Mutating a minibinder against flagellar rod protein FlgC

The target was the bacterial flagellar basal-body rod protein FlgC.

Target sequence: MDFLKSIAIAASGLRAQAGRMRVIAENLANADSTATQPGADPYRRKIVTFRTEVDRALGVQVVTLGRVRTDPSDFRQKYEPGHPSADANGNVKYPNVNPLIEMTDMREAQRSYEANVNVITASRRMIQRTLDILKS

Starting binder: SEFEYIRGLAVKIVKRARRRGGTELADKIEKTLKKYKEGEATADEIRALLDEAKAAADKDPSNWQVQQLYALAIQIAELAQ

Backbone model:
Amino acid sequence: MDFLKSIAIAASGLRAQAGRMRVIAENLANADSTATQPGADPYRRKIVTFRTEVDRALGVQVVTLGRVRTDPSDFRQKYEPGHPSADANGNVKYPNVNPLIEMTDMREAQRSYEANVNVITASRRMIQRTLDILKS
Amino acid sequence: SEFEYIRGLAVKIVKRARRRGGTELADKIEKTLKKYKEGEATADEIRALLDEAKAAADKDPSNWQVQQLYALAIQIAELAQ
């Protein structure tokens, strides 16, 4: 019976998904964050990465956040010659953020976060029931 | 520093939510962050905020503002651990 291993795995997943949600929320909040100078680059989408590591105390694989990187894909462009960041041709660079993709990823991260909370809660409840049986 | 990152993100998200008229949950998030900074946010208040934000997000799954507010509520809960 490895309720402690289950809690360790779920806690690592919970923290990883919270970190992922943080980055997705930033991308969504900046999906239309254009520059203020002509031809300058706008906000660039951030990508979170994950690593697996072994929890030495329990001997289980856990998930940790890797480095946050920027997405090298091309910016979107729109013709808006009156915009403060329009270039000589009247084109404005917009962030390489697709809000529909970010939203899908957000909901997935939220579901994973909630699943990990449920595992922790259930495991703690089972530990408490075991302790109650031993006391009786 | 983790608090300051979350607070900076919250400024953008809450400001956007207020401009679009969906202010109640945004106001509660801002209030709870302020109380957390002052050492006055209780675990029960944070749990209640999280439950309310989850309910709102579940009710309106395509509303990006509400999903972002739920993400902020989760960040506050993680800070308080």

However plausible they look, the structures and binding effects described here were computed, not measured.

1. The first variant was I6E/W64M. Binder I6, in helix 1, grazed target R22, while W64, in helix 4, rested against target P99 and M103. The result was expected to be a weaker binder than the start. It had no reliable bound structure; losing the large ring may have cost hydrophobic contact, but either mutation could have been responsible.

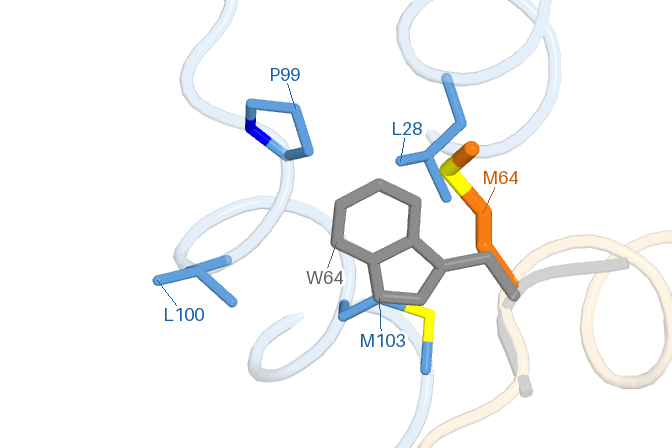
W64M overlaid on the earlier pose near target L28, P99, L100 and M103, with the old side chain gray, the new one orange and the target blue. These views use one predicted model apiece and draw its polar contacts as dashes; the text follows the consensus of the predictions, so the two can differ.

2. L9F replaced a helix 1 leucine that lay against target A25 and E26. Weaker binding was predicted. The complex could not be modelled with confidence, perhaps because a rigid ring fitted poorly so close to the target helix.

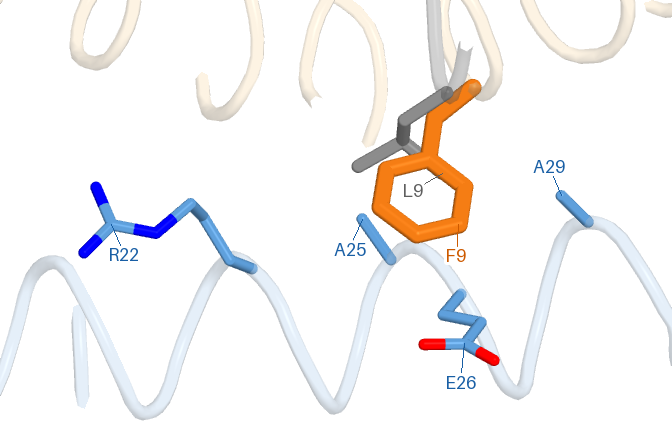
L9F beside target R22, A25, E26 and A29.

3. K54Q neutralized a helix 3 lysine that leaned on target E114. This variant was expected to be a weaker binder. Its placement was uncertain, though removing a positive charge beside a glutamate plausibly took away some attraction.

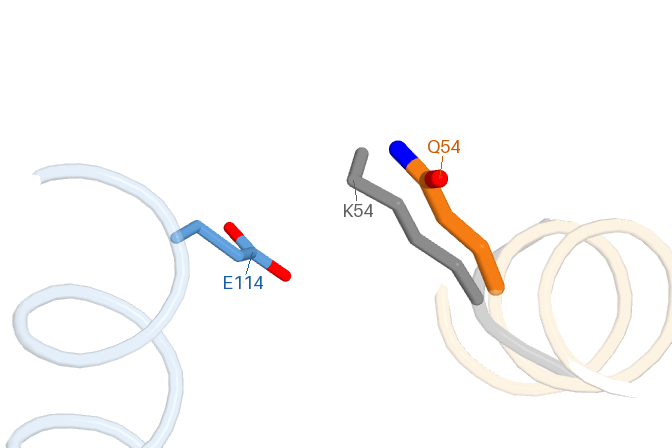
K54Q overlaid on the earlier pose, with target E114.

4. G22L changed a binder loop glycine that had no lasting contact with the target. The prediction was a far stronger binder, and it became the running best. The leucine made no lasting contact either, and binder R16 lost its hydrogen bond to the backbone of target L28, so the contacts did not explain the gain. Replacing a flexible glycine may have steadied the binder's fold.

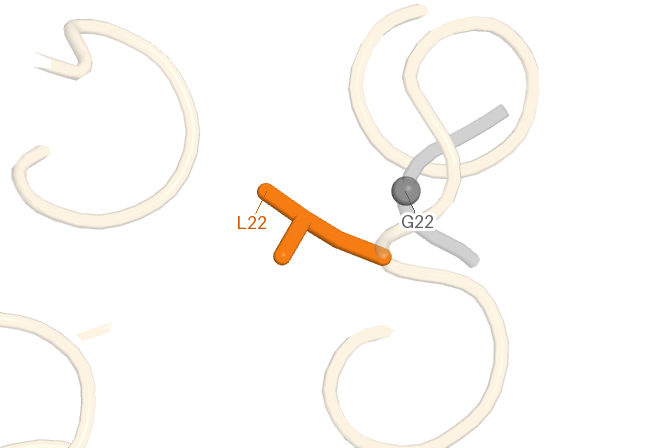
G22L, with no target residue near enough to draw.

5. With G22L carried forward, I6H replaced the isoleucine that brushed target R22. It was expected to bind far more weakly than the running best. No dependable pose emerged. Histidine, like the earlier glutamate, is more polar than isoleucine and may have suited this edge of the interface poorly.

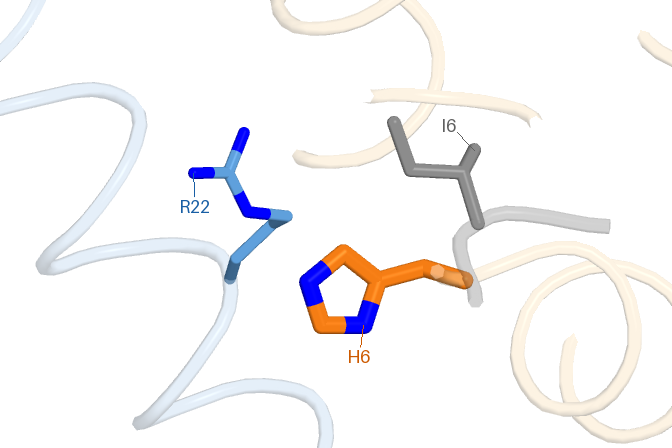
I6H next to target R22.

6. L9F/I13V enlarged the leucine contacting target A25 and E26 and trimmed an isoleucine one turn along, which just reached A25. A far weaker binder was expected. The binding geometry remained unresolved; if phenylalanine crowded the interface, a smaller neighbor apparently did not make room for it.

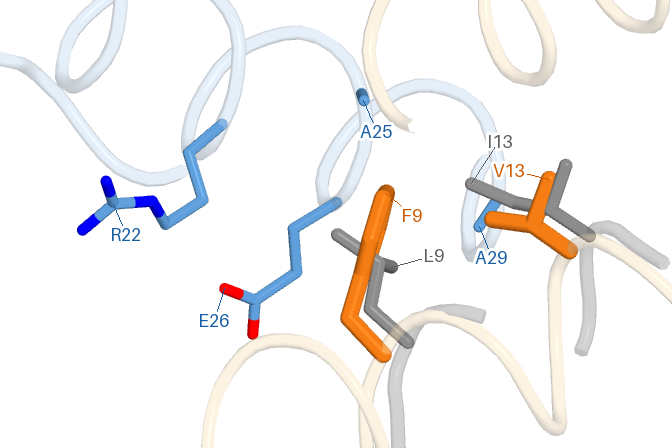
L9F/I13V facing target R22, A25, E26 and A29.

7. In E2W/L9N, helix 1 gave up the glutamate that formed a salt bridge with target R22 and the leucine covering target A25 and E26. Predicted binding fell sharply, and there was no trustworthy pose to inspect. A short, polar asparagine would probably replace leucine's packing poorly, although the tryptophan could also have contributed.

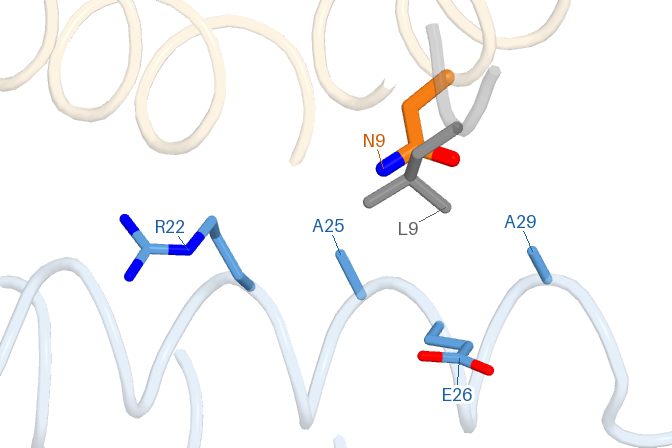
L9N with target R22, A25, E26 and A29.

8. Y5F removed the hydroxyl from a helix 1 tyrosine that lay across target R22 and E26 and hydrogen-bonded to E26. The variant was expected to be a far weaker binder. Phenylalanine kept the packing but lost the hydrogen bond, while binder R16 regained its bond to the backbone of target L28. This suggested that a ring alone was insufficient and that E26 needed a donor.

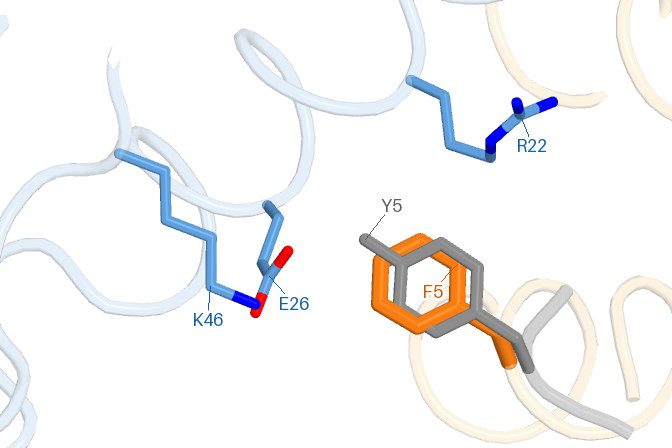
Y5F near target R22, E26 and K46.

9. P61Y/Y70T altered a loop proline that skimmed target M103 and R107, and a helix 4 tyrosine that rested on target Q110 and hydrogen-bonded to E114. Binding was predicted to be much weaker, with no convincing bound arrangement. Threonine was probably too short to stand in for tyrosine, and losing the proline may also have loosened the loop.

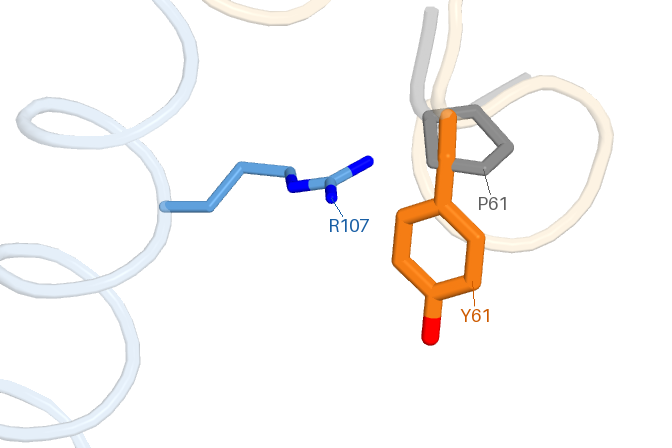
P61Y overlaid on the earlier pose, with target R107.

10. E78K reversed the charge of a helix 4 glutamate that contacted target L14, A18 and Y113 and hydrogen-bonded to Y113. The expectation was a far weaker binder. The variant could not be placed reliably. Lysine's long, positive side chain may have been unwelcome near target R15.

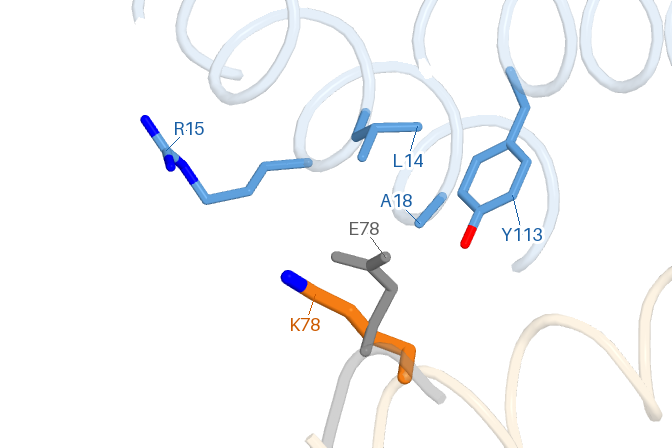
E78K among target L14, R15, A18 and Y113.

11. E2N/K54H replaced both the glutamate paired with target R22 and the lysine against target E114. Together they were expected to make a far weaker binder. N2 had no persistent target contact, whereas H54 touched E114 and hydrogen-bonded to it. That bond apparently could not offset reduced charge attraction at one or both sites.

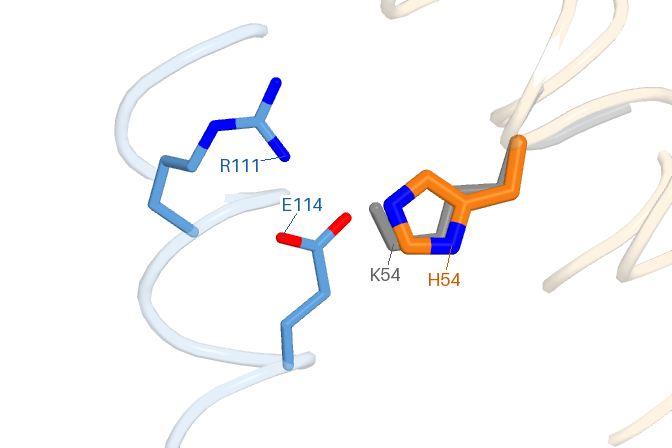
K54H beside target R111 and E114.

12. Y5H/E78T changed the tyrosine contacting target R22 and E26, and the glutamate contacting target L14, A18 and Y113. This pair was expected to give a far stronger binder and became the running best. H5 still lay against R22 and hydrogen-bonded to E26, which phenylalanine could not do. T78 contacted only A18, giving up the bond to Y113. A compact, neutral residue may have suited that largely nonpolar patch, but neither mutation was tested alone.

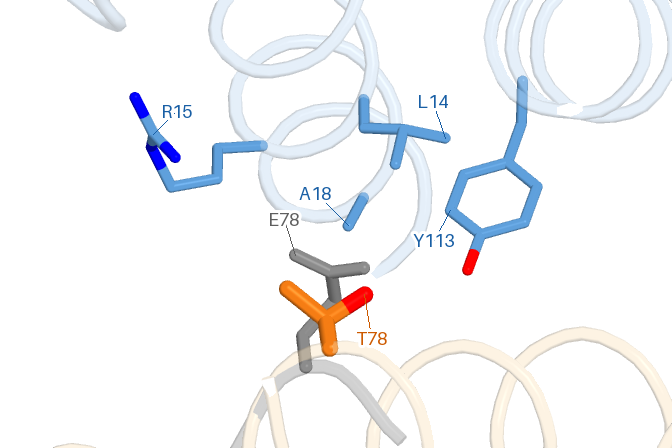
E78T among target L14, R15, A18 and Y113.

13. On the design now carrying Y5H/G22L/E78T, L9W replaced the leucine against target A25 and E26. A far weaker binder was predicted. W9 retained only the A25 contact. Binder R16 lost its packing and backbone hydrogen bond with target A29, and binder Q68 lost its bond to the backbone of target A25. The bulky indole probably wedged the surfaces apart, consistent with the phenylalanine results.

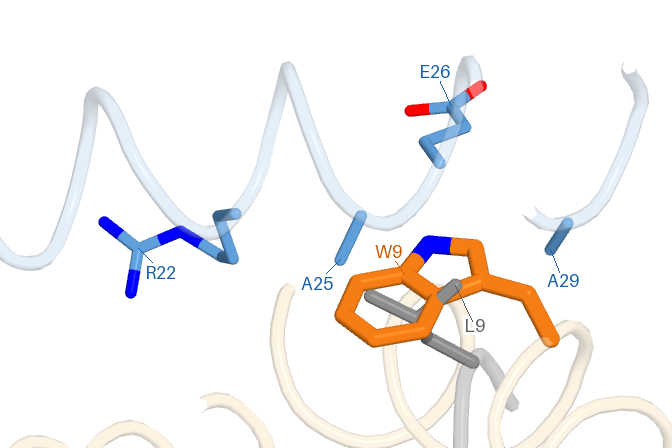
L9W facing target R22, A25, E26 and A29.

14. K12P put proline in place of a helix 1 lysine that hydrogen-bonded to target N30. It was expected to bind far more weakly, and no credible complex was obtained. Proline cannot supply that bond and lacks the backbone NH that a helix relies on, so both contact and fold may have suffered.

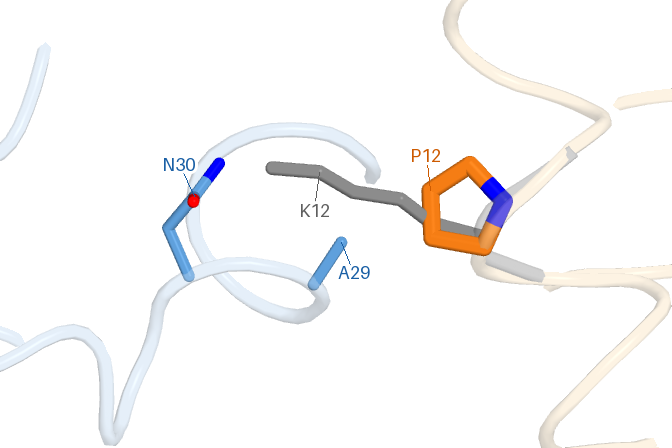
K12P overlaid on the earlier pose, with target A29 and N30.

15. H5Y/W64R returned tyrosine to the position facing target R22 and E26, and replaced the tryptophan then touching target L28, P99 and M103. The variant was expected to be a stronger binder and took over as the running best. Y5 kept the hydrogen bond to E26 and added packing against it, while R64 contacted only M103. Arginine's aliphatic stem may have covered the methionine while its charge stayed solvated, but the gain could have come from either site.

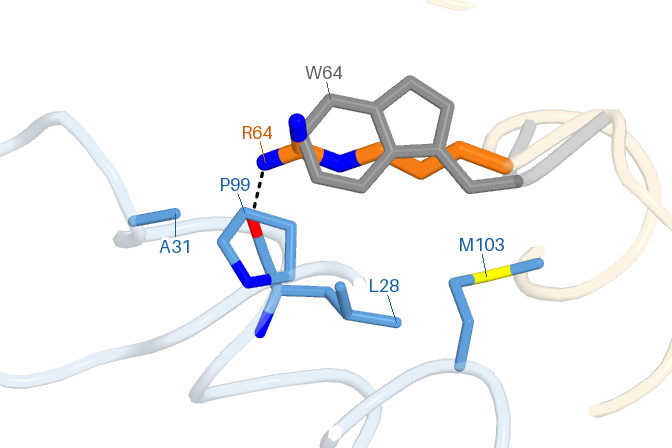
W64R near target L28, A31, P99 and M103.

16. Starting from that design, E2W/I13F exchanged the salt-bridge partner of target R22 and an isoleucine in light contact with target A25 and A29. Much weaker binding was expected. The pose was too uncertain to read, although extra aromatic bulk may have kept helix 1 from seating closely.

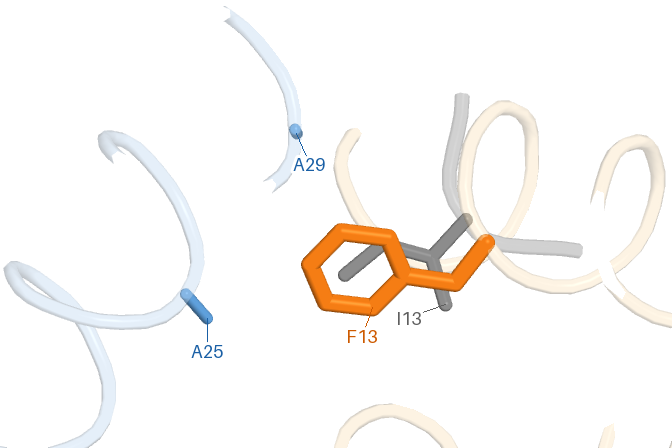
I13F beside target A25 and A29.

17. E2D shortened the acidic side chain paired with target R22. It was expected to bind about as well as the running best and was not carried forward. D2 only grazed R22, suggesting that the salt bridge itself was dispensable, at least while a negative charge stayed nearby.

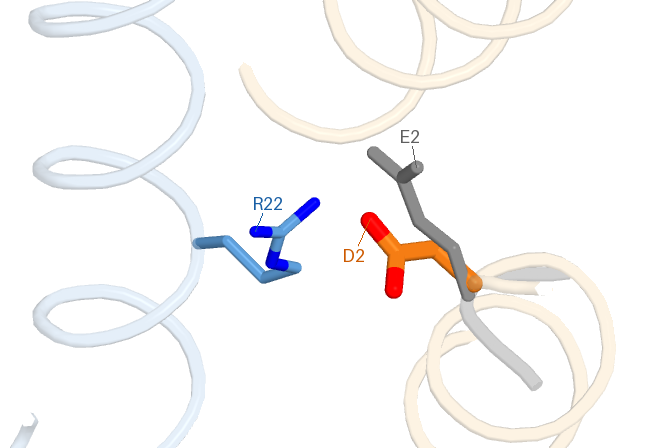
E2D next to target R22.

18. Y5H/T78D replaced the tyrosine against target R22 and E26 and the threonine against target A18. This was expected to be a far weaker binder. H5 kept the E26 hydrogen bond without the packing, and D78 still touched A18. Binder K54 lost its salt bridge to target E114, along with a close approach to the like-charged target R111. Since histidine had appeared in an earlier improvement, a charge at position 78 was a reasonable suspect, but the lost packing at position 5 could also have mattered.

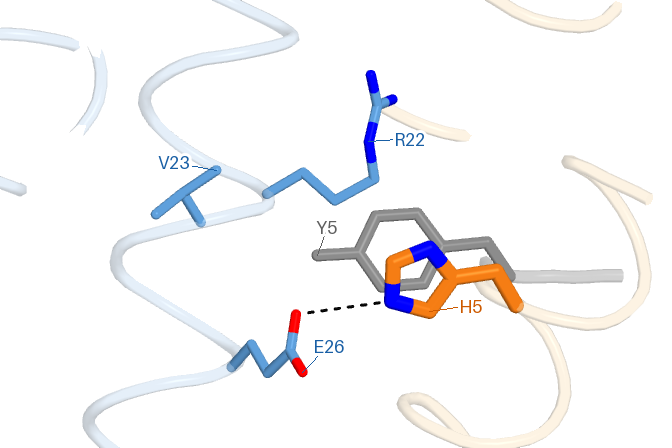
Y5H with target R22, V23 and E26.

The best design overall was variant 15, which differed from the start by G22L/W64R/E78T. It was expected to be a far stronger binder than the starting design, and its interface was modelled with confidence.

Final binder: SEFEYIRGLAVKIVKRARRRGLTELADKIEKTLKKYKEGEATADEIRALLDEAKAAADKDPSNRQVQQLYALAIQIATLAQ

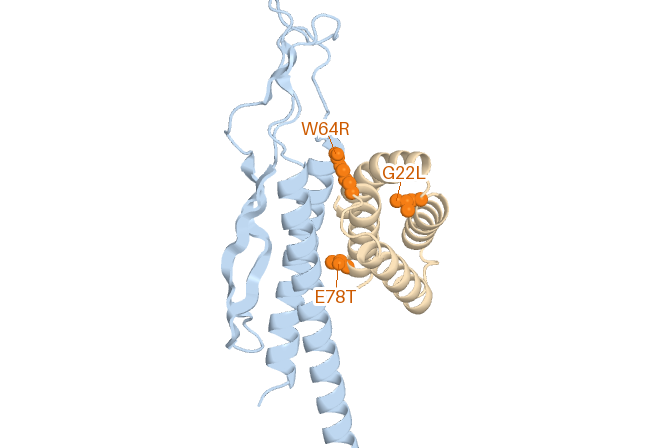
The final complex, with the target pale blue, the binder pale orange and the side chains changed by G22L/W64R/E78T as orange spheres.

For FlgC, the predictions favored a binder whose helix 1 fitted closely along target R22 to N30. That meant a ring able to donate a hydrogen bond at binder position 5, leucine at 9, isoleucines at 6 and 13, and an acidic residue at 2. Binder K12 bonded to target N30, and binder R16 to the backbone of target A29. In helix 3, complementary charges paired K54 with target E114 and D58 with target R111.

Helix 4 carried the rest. Its Y70 bonded to target E114, while Q67, Q68 and Q75 supplied further hydrogen bonds and A71 and I74 supplied nonpolar packing; of these, only Y70 was mutated. The favored design had a small, neutral threonine at 78 and arginine at 64, though each arrived with a second mutation. Leucine at binder position 22 helped on its own, without steady target contact. The predictions argued against aromatic bulk at 9, proline at 12, losing the donor at 5, neutralizing 54, and placing lysine, or possibly any charged residue, at 78.